The target is small ribosomal subunit protein bS6 from Chloroflexota, and the binder is a nanobody of 124 residues. Every structure and every binding outcome described here comes out of a computer model; none has been measured at the bench.

Target sequence: MRDYELMLILHPDVDSERMTVVLDRIRRVISNSGGDIIEEENWGKKRLAFKIANQTDANYHIVSISMDPSLSAELENSLNLLDDVIRHMLVRQEEVAV

Starting binder sequence: QVQLQESGGGLVQPGGSLRLSCAASGRTDGPYSMGWFRQAPGKGREFVASIVTGVGLTDYTDSVKGRFTISRDNAKNTMYLQMNNLKPEDTATYYCARSNRLALTITVSQVDHWGQGTQVTVSS

Predicted starting complex, target first:
Amino acid sequence: MRDYELMLILHPDVDSERMTVVLDRIRRVISNSGGDIIEEENWGKKRLAFKIANQTDANYHIVSISMDPSLSAELENSLNLLDDVIRHMLVRQEEVAV
Amino acid sequence: QVQLQESGGGLVQPGGSLRLSCAASGRTDGPYSMGWFRQAPGKGREFVASIVTGVGLTDYTDSVKGRFTISRDNAKNTMYLQMNNLKPEDTATYYCARSNRLALTITVSQVDHWGQGTQVTVSS
Repeated sequence: MRDYELMLILHPDVDSERMTVVLDRIRRVISNSGGDIIEEENWGKKRLAFKIANQTDANYHIVSISMDPSLSAELENSLNLLDDVIRHMLVRQEEVAV
Repeated sequence: QVQLQESGGGLVQPGGSLRLSCAASGRTDGPYSMGWFRQAPGKGREFVASIVTGVGLTDYTDSVKGRFTISRDNAKNTMYLQMNNLKPEDTATYYCARSNRLALTITVSQVDHWGQGTQVTVSS
């Protein structure tokens, strides 16, 4: 298990129900090896530096996850198939000293 | 090991301008959050401004909105704080900060690396 931060850059019209669909897909992928979502933070709607999917704004949602590193490709592929996810960035965190 | 070095502080009259610089060295891969904090004598460190690398999102504390601008030169691995229309209440030691976690408004507990500070004094 390793810690990751996942930045979700979402369609600006995403509401709480559509967000739940995205988060449930994440949980389904990572839970197979005992992974889970640790925290979430929504940064709200922000102006994009350039248009993505013909949008000038996006909703930014940050998810802290624990997952087996072997699932990272499957997670990213699953997110690429979700229309509400315009872009994502998956960042592996360094281990925290005990 | 990440190292942060601030520069550009000094004495300035009210209404004046200064630009602070923060040169960073060490690991620069992946997105992370950087920002500026300030500390007046006898007070805690206060969030001033932040920038999320990779995506360029910024945030500011309310008291500096419209007067301060944070920016980053990726080629030089240097962050800047342009401070305009400076007021006596802006007097403080300014600290460059980095969080290895993604945070838009950075809290003190989220900071993994601090610079040594540069003094800004706004006085007649």

Residues are numbered sequentially along each chain as shown. The nanobody sits on a face of the target built mostly from strands. At its middle is a greasy patch containing the target's Met7, Trp43, Ile62, Met89 and Val91. Acidic residues, Glu5, Glu39 and Glu41, lie among and beside these, with another, Glu94, in a loop at one edge. Lys46, Arg47 and Arg87 add positive charge.

In the starting design, the binder's CDR3 supplies Arg101, which forms salt bridges with the target's Glu5 and Glu39 and a hydrogen bond to Ser64. Next to it, Leu102 packs against Glu5, Met7 and Trp43, while its backbone hydrogen-bonds to Glu5. Leu104 also rests on Trp43. From CDR2, Val52 touches Trp43, Val55 touches Met7, and Leu57 covers Trp43, Lys46 and Tyr60. From CDR1, Pro31 meets Met89 and Val91. This design is the first running best.

Trial 1 makes the edit Arg101→Tyr/Leu104→Met in CDR3. The pair is predicted to be strongly damaging, and the running best is unchanged. Arg101 had been paired with the target's Glu5 and Glu39, and Leu104 had rested on Trp43. The model finds no dependable placement for the edited binder, so its new contacts cannot be read. A likely contributor is the lost positive charge, since tyrosine cannot form salt bridges with two glutamates, but the trial does not separate the two edits.

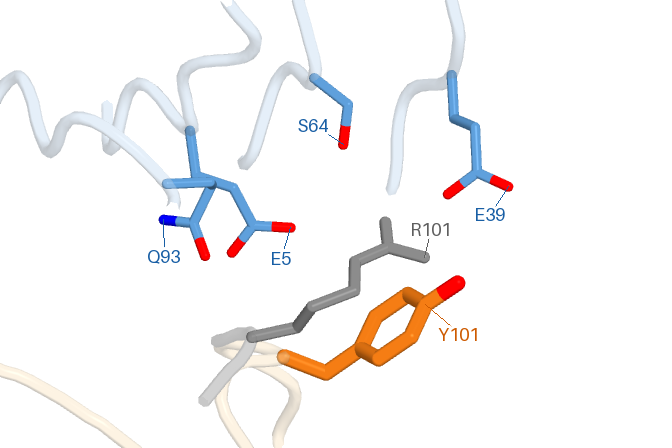
Arg101→Tyr laid onto the earlier design's pose, with the old side chain in gray, the new one in orange, and the target's Glu5, Glu39, Ser64 and Gln93 in blue. Each close-up shows one of several predicted models, with close polar atoms joined by dashes; the text goes by what most predictions agree on, which may be fewer bonds.

Trial 2 makes the edit Leu102→Tyr, again in CDR3. It is predicted to be advantageous, and Tyr102 is carried forward. The old leucine packed on the target's Glu5, Met7 and Trp43; the tyrosine keeps all three and adds Ile62. The backbone hydrogen bond to Glu5 is absent from this model, and Pro31 loses its contact with Met89. The larger aromatic ring probably covers more of the greasy patch, enough to outweigh those losses.

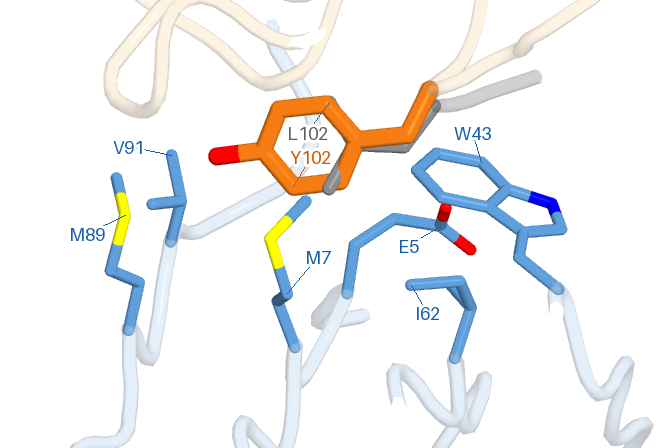
Leu102→Tyr beside the target's Glu5, Met7, Trp43, Ile62, Met89 and Val91.

Trial 3 makes the edit Pro31→Ser/Ala103→Val, one change in CDR1 and one in CDR3. Together they are predicted to be damaging, and neither is kept. In the running best, Pro31 packs on the target's Glu5, Val91 and Gln93; Ser31 holds none of these steadily. Residue 103 makes only marginal contact with Trp43 before and after, although Tyr102 gains a contact with Val91. Serine, being smaller and more polar, may simply cover less surface, though the valine could share the blame.

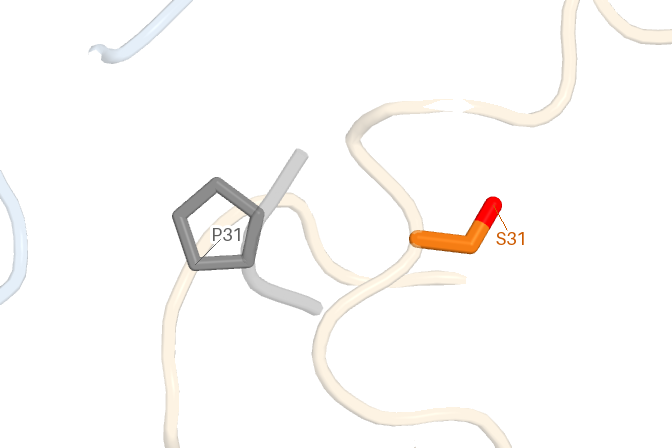
Pro31→Ser, with the old binder laid onto the new pose; no target residue is close enough to be drawn.

Trial 4 makes the edit Arg27→His in CDR1. The change is predicted to be tolerated, with binding about the same, so the running best stays as it was. Arg27 lies only loosely near the target's Glu94, and His27 has no lasting contact at all. The arginine's opposite charge seems to earn little at that distance.

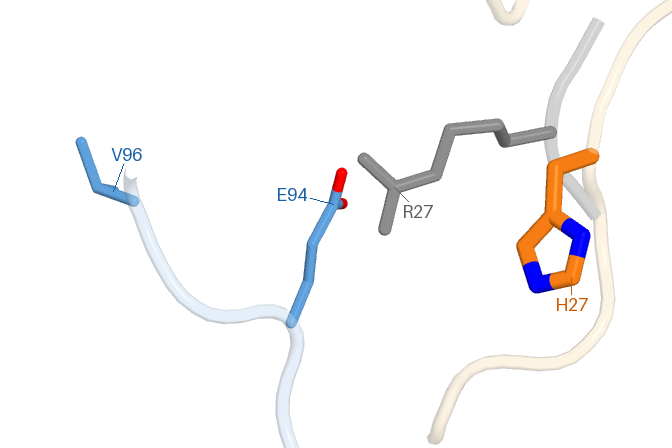
Arg27→His near the target's Glu94 and Val96.

Trial 5 makes the edit Leu57→Met/Leu104→Val, spanning CDR2 and CDR3. This pair is predicted to be strongly damaging and is dropped. Leu57 had covered the target's Trp43, Lys46 and Tyr60, while Leu104 had packed on Trp43. The edited complex has no pose firm enough to interpret. Both replacements are still greasy, so the contacts do not explain so large a loss, nor show which edit causes it.

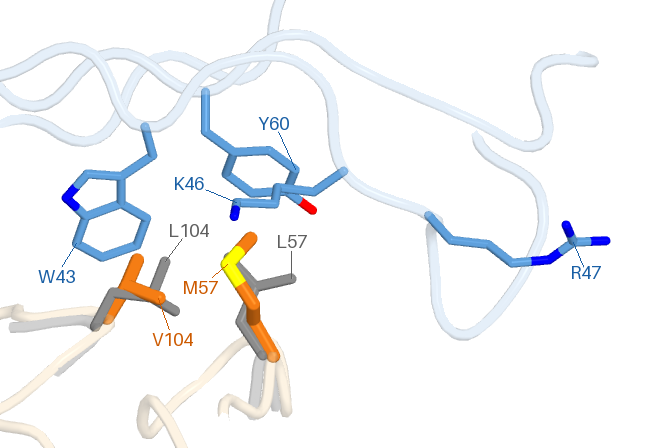
Leu57→Met and Leu104→Val around the target's Trp43, Lys46, Arg47 and Tyr60.

Trial 6 makes the edit Tyr102→Ile/Ala103→Ile/Leu104→Asn, three neighbors in CDR3. The set is predicted to be strongly damaging, and the running best stands. Before the change, Tyr102 packs on the target's Glu5, Met7, Trp43 and Ile62, and Leu104 on Trp43; afterwards the model gives no reliable arrangement. The edits remove an aromatic ring and put a polar amide where a greasy side chain met tryptophan, which may both hurt, but their shares are unknown.

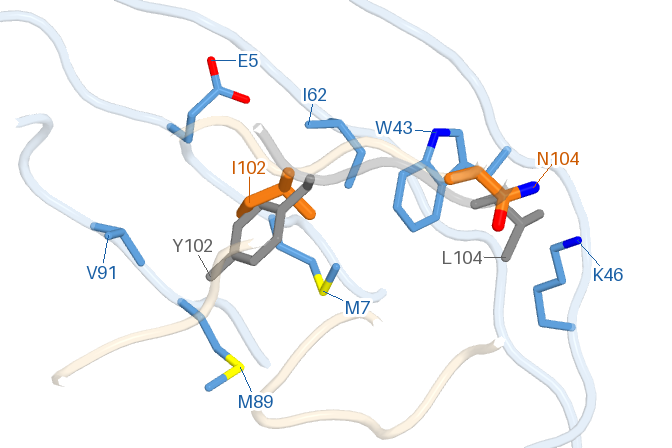
Tyr102→Ile and Leu104→Asn near the target's Glu5, Met7, Trp43, Lys46, Ile62, Met89 and Val91.

Trial 7 makes the edit Arg27→His/Tyr32→Leu/Met34→Glu, all in CDR1. The combination is predicted to be advantageous, and all three residues are carried forward. Tyr32 had no steady contact with the target, whereas Leu32 packs on Glu5 and Val91. Residue 34 touches nothing on the target in either form. Since His27 alone was neutral on this same background, the gain probably comes from the other two edits, and Leu32's new greasy contact with Val91 is the visible candidate.

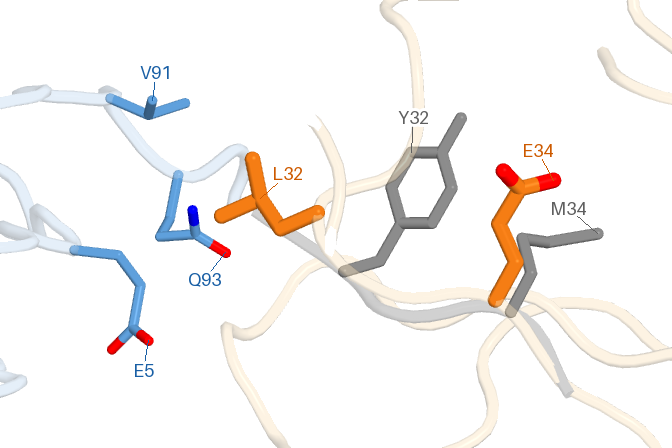
Tyr32→Leu and Met34→Glu near the target's Glu5, Val91 and Gln93.

Trial 8 makes the edit Ala103→Lys/Leu104→Phe in CDR3. It is predicted to be advantageous, and both residues join the running best. Ala103 had made only slight contact with the target's Trp43; Lys103 instead forms a salt bridge with Glu41. Phe104 keeps the packing on Trp43 and extends it to Lys46. Added charge pairing and a larger aromatic surface both suit this region, though the trial cannot divide the benefit between them.

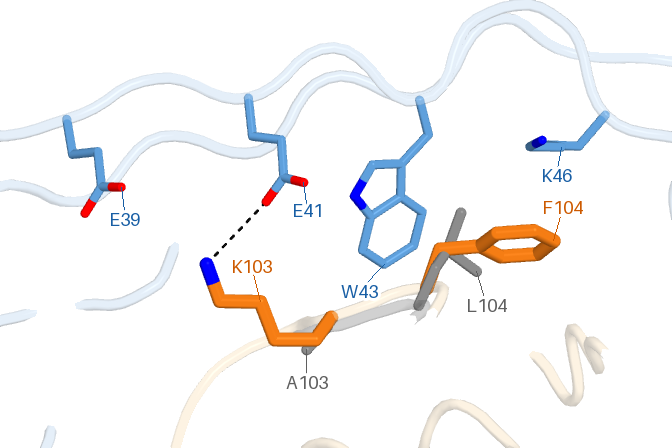
Ala103→Lys and Leu104→Phe beside the target's Glu39, Glu41, Trp43 and Lys46.

Trial 9 makes the edit Asp29→Ser/Asn100→Ser, in CDR1 and CDR3. The pair is predicted to be tolerated, about level with the running best, and is not adopted. Asp29 packs on the target's Glu94 despite their like charges; Ser29 still packs there and gains a hydrogen bond. At position 100 the hydrogen bond to Gln93 comes from the binder's backbone, and it survives the edit. Relieving the charge clash appears to be worth little at this edge.

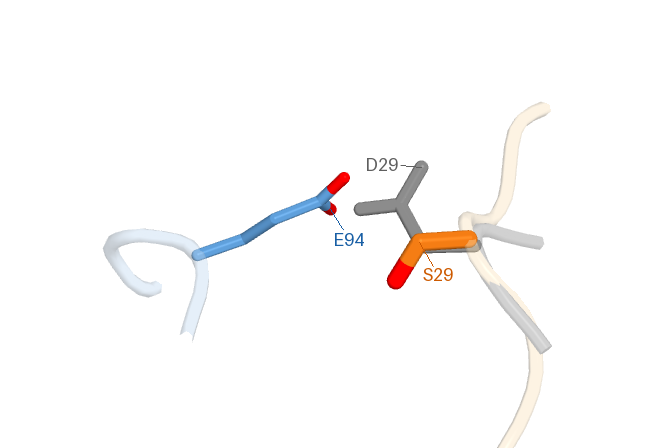
Asp29→Ser next to the target's Glu94.

Trial 10 makes the edit Leu32→Asn/Phe104→Tyr. Together these are predicted to be damaging, so Leu32 and Phe104 remain. Leu32's packing on the target's Glu5 and Val91 fades to marginal contact with Glu5, Val91 and Gln93. Tyr104 keeps its predecessor's hold on Trp43 and Lys46. The contacts therefore point toward asparagine, whose polar side chain is a poorer partner for valine, without clearing the tyrosine.

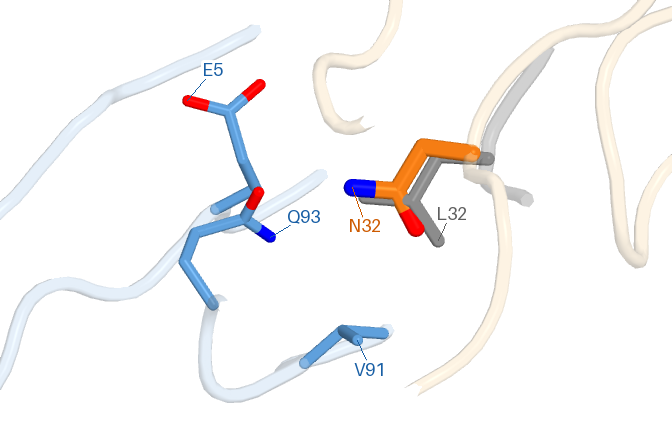
Leu32→Asn near the target's Glu5, Val91 and Gln93.

Trial 11 makes the edit Leu57→Phe/Tyr102→Phe, in CDR2 and CDR3. The result is predicted to be strongly damaging, and the running best is kept. Yet the listed contacts do not change: residue 57 still packs on the target's Trp43, Lys46 and Tyr60, and residue 102 still packs on Glu5, Met7, Trp43 and Ile62 while its backbone hydrogen-bonds to Glu5. Nothing in these contacts accounts for the loss.

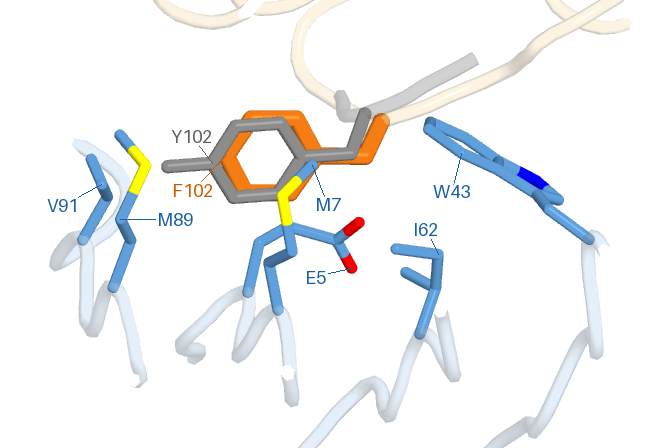
Tyr102→Phe among the target's Glu5, Met7, Trp43, Ile62, Met89 and Val91.

Trial 12 makes the edit Gly54→Lys in CDR2. This single change is predicted to be damaging and is discarded. Gly54 only grazes the target's Arg87 and Met89, while Lys54 packs on Met89. More contact does not mean better binding here, perhaps because the lysine brings positive charge close to Arg87.

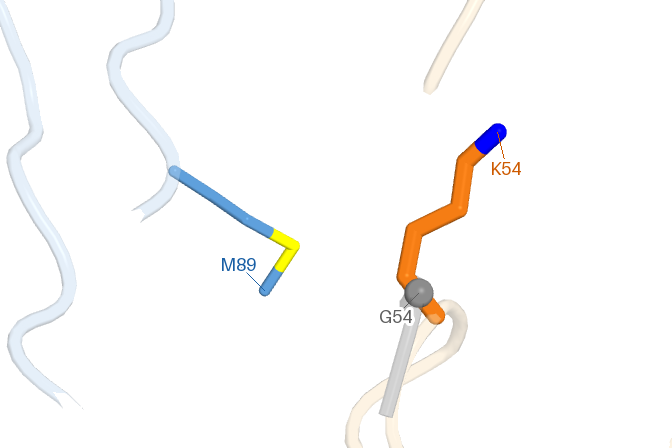
Gly54→Lys beside the target's Met89.

Trial 13 makes the edit Tyr102→Phe by itself. It is predicted to be tolerated, with no clear change, and Tyr102 stays in the running best. Phe102 retains the backbone hydrogen bond to the target's Glu5 and the packing on Glu5, Met7, Trp43 and Ile62, and also reaches Met89 and Val91. The aromatic ring seems to matter more than the hydroxyl. The heavy loss in trial 11 therefore points to Leu57→Phe, or to the two edits in combination.

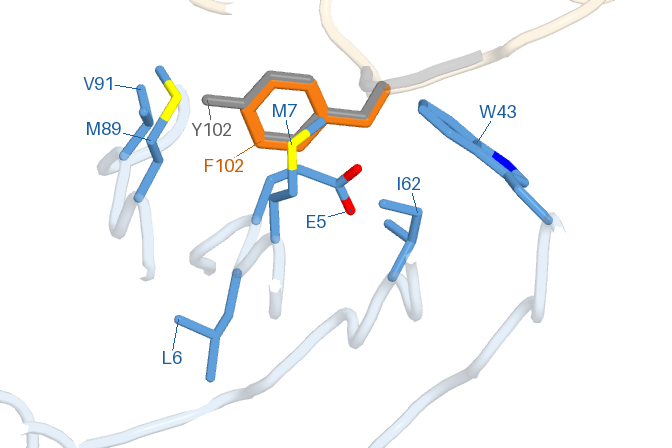
Tyr102→Phe with the target's Glu5, Leu6, Met7, Trp43, Ile62, Met89 and Val91.

Trial 14 makes the edit Val52→Pro/Leu57→Ile, both in CDR2. The pair is predicted to be damaging and goes no further. Pro52 still packs on the target's Trp43, and Ile57 still covers Trp43, Lys46 and Tyr60. The model even adds backbone hydrogen bonds from Gly54 to Arg87 and from Val55 to Tyr60. The contacts give no reason for the decline, and the two edits cannot be told apart.

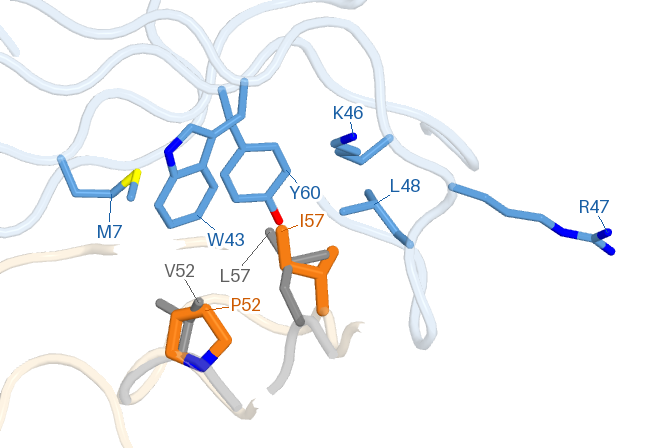
Val52→Pro and Leu57→Ile around the target's Met7, Trp43, Lys46, Arg47, Leu48 and Tyr60.

Trial 15 makes the edit Tyr102→Arg. Alone, it is predicted to be strongly damaging, and Tyr102 remains. The tyrosine had packed on the target's Glu5, Met7, Trp43 and Ile62; with arginine, no trustworthy pose emerges. Although Glu5 is nearby, a charged side chain is probably a poor replacement for an aromatic ring over so greasy a patch.

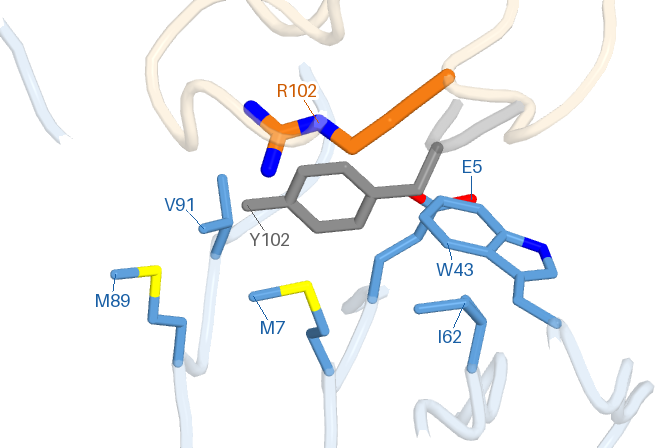
Tyr102→Arg near the target's Glu5, Met7, Trp43, Ile62, Met89 and Val91.

Trial 16 makes the edit Asp29→Ile/Leu57→Tyr/Arg101→Leu, one change in each CDR. The trio is predicted to be strongly damaging, and none is retained. Arg101 had held salt bridges to the target's Glu5 and Glu39 and a hydrogen bond to Ser64, none of which leucine's side chain can make. That loss is a plausible contributor, but the complex has no dependable pose and the other two edits may also matter.

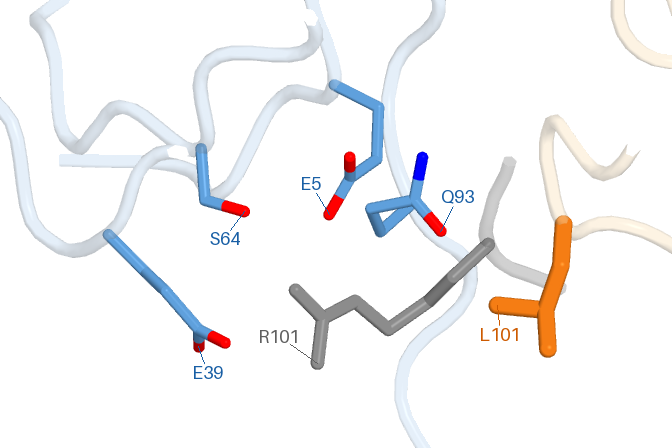
Arg101→Leu near the target's Glu5, Glu39, Ser64 and Gln93.

Trial 17 makes the edit Leu32→Tyr/Glu34→Met/Phe104→Leu, which restores the starting residue at all three positions. It is predicted to be damaging, and the running best holds. Tyr32 loses the steady packing on the target's Glu5 and Val91, and Leu104 keeps Trp43 but gives up Lys46. Pro31 gains contacts with Glu5, Val91 and Gln93, which apparently do not compensate for the lost greasy and aromatic surface. Residue 34 again makes no steady contact.

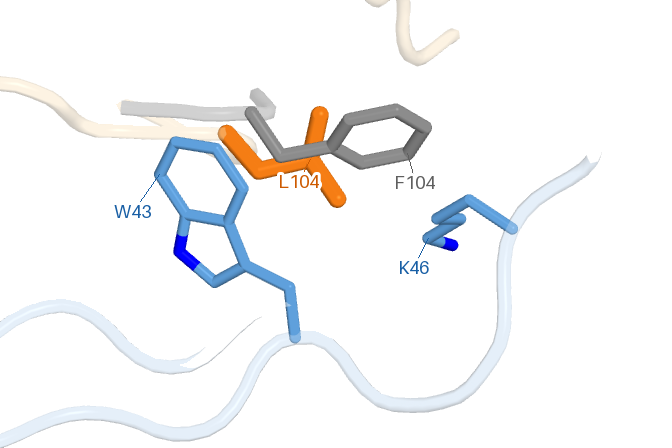
Phe104→Leu beside the target's Trp43 and Lys46.

The overall best is the design reached in trial 8. It differs from the start by Arg27→His, Tyr32→Leu, Met34→Glu, Leu102→Tyr, Ala103→Lys and Leu104→Phe, and it is predicted to bind far better than the starting design, in a pose the model holds with confidence.

Sequence of the best design: QVQLQESGGGLVQPGGSLRLSCAASGHTDGPLSEGWFRQAPGKGREFVASIVTGVGLTDYTDSVKGRFTISRDNAKNTMYLQMNNLKPEDTATYYCARSNRYKFTITVSQVDHWGQGTQVTVSS

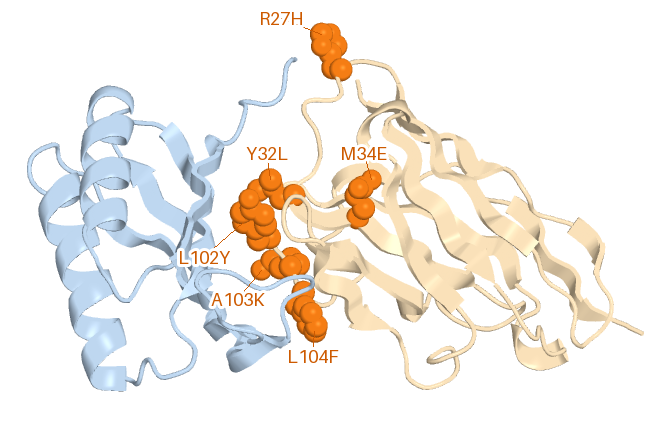
The whole complex, with the target in pale blue, the binder in pale orange, and the side chains that differ from the start as orange spheres.

What this target wants, as far as the predictions go, is a greasy, aromatic center flanked by positive charge. Position 102 has the clearest evidence: tyrosine improves on leucine, phenylalanine does about as well as tyrosine, and arginine fails badly. Position 101 favors arginine, facing the target's Glu5 and Glu39; both uncharged replacements accompany large losses, though always alongside other edits. Lysine at 103, facing Glu41, and phenylalanine at 104, over Trp43 and Lys46, arrived together and are best kept together.

Leucine is the safest choice at 57. Methionine, phenylalanine, isoleucine and tyrosine all appear in damaging combinations, with the case against phenylalanine the strongest. Leucine at 32 is favored over asparagine or tyrosine, again from combined edits, and proline at 31 looks better than serine with similar doubt. Glycine at 54 should not become lysine. Positions 27, 29 and 100 are more forgiving, at least toward histidine at 27 and serine at the other two. The predictions advise against placing charge over the greasy patch, giving up the arginine that faces the glutamates, or assuming that preserved contacts guarantee preserved binding.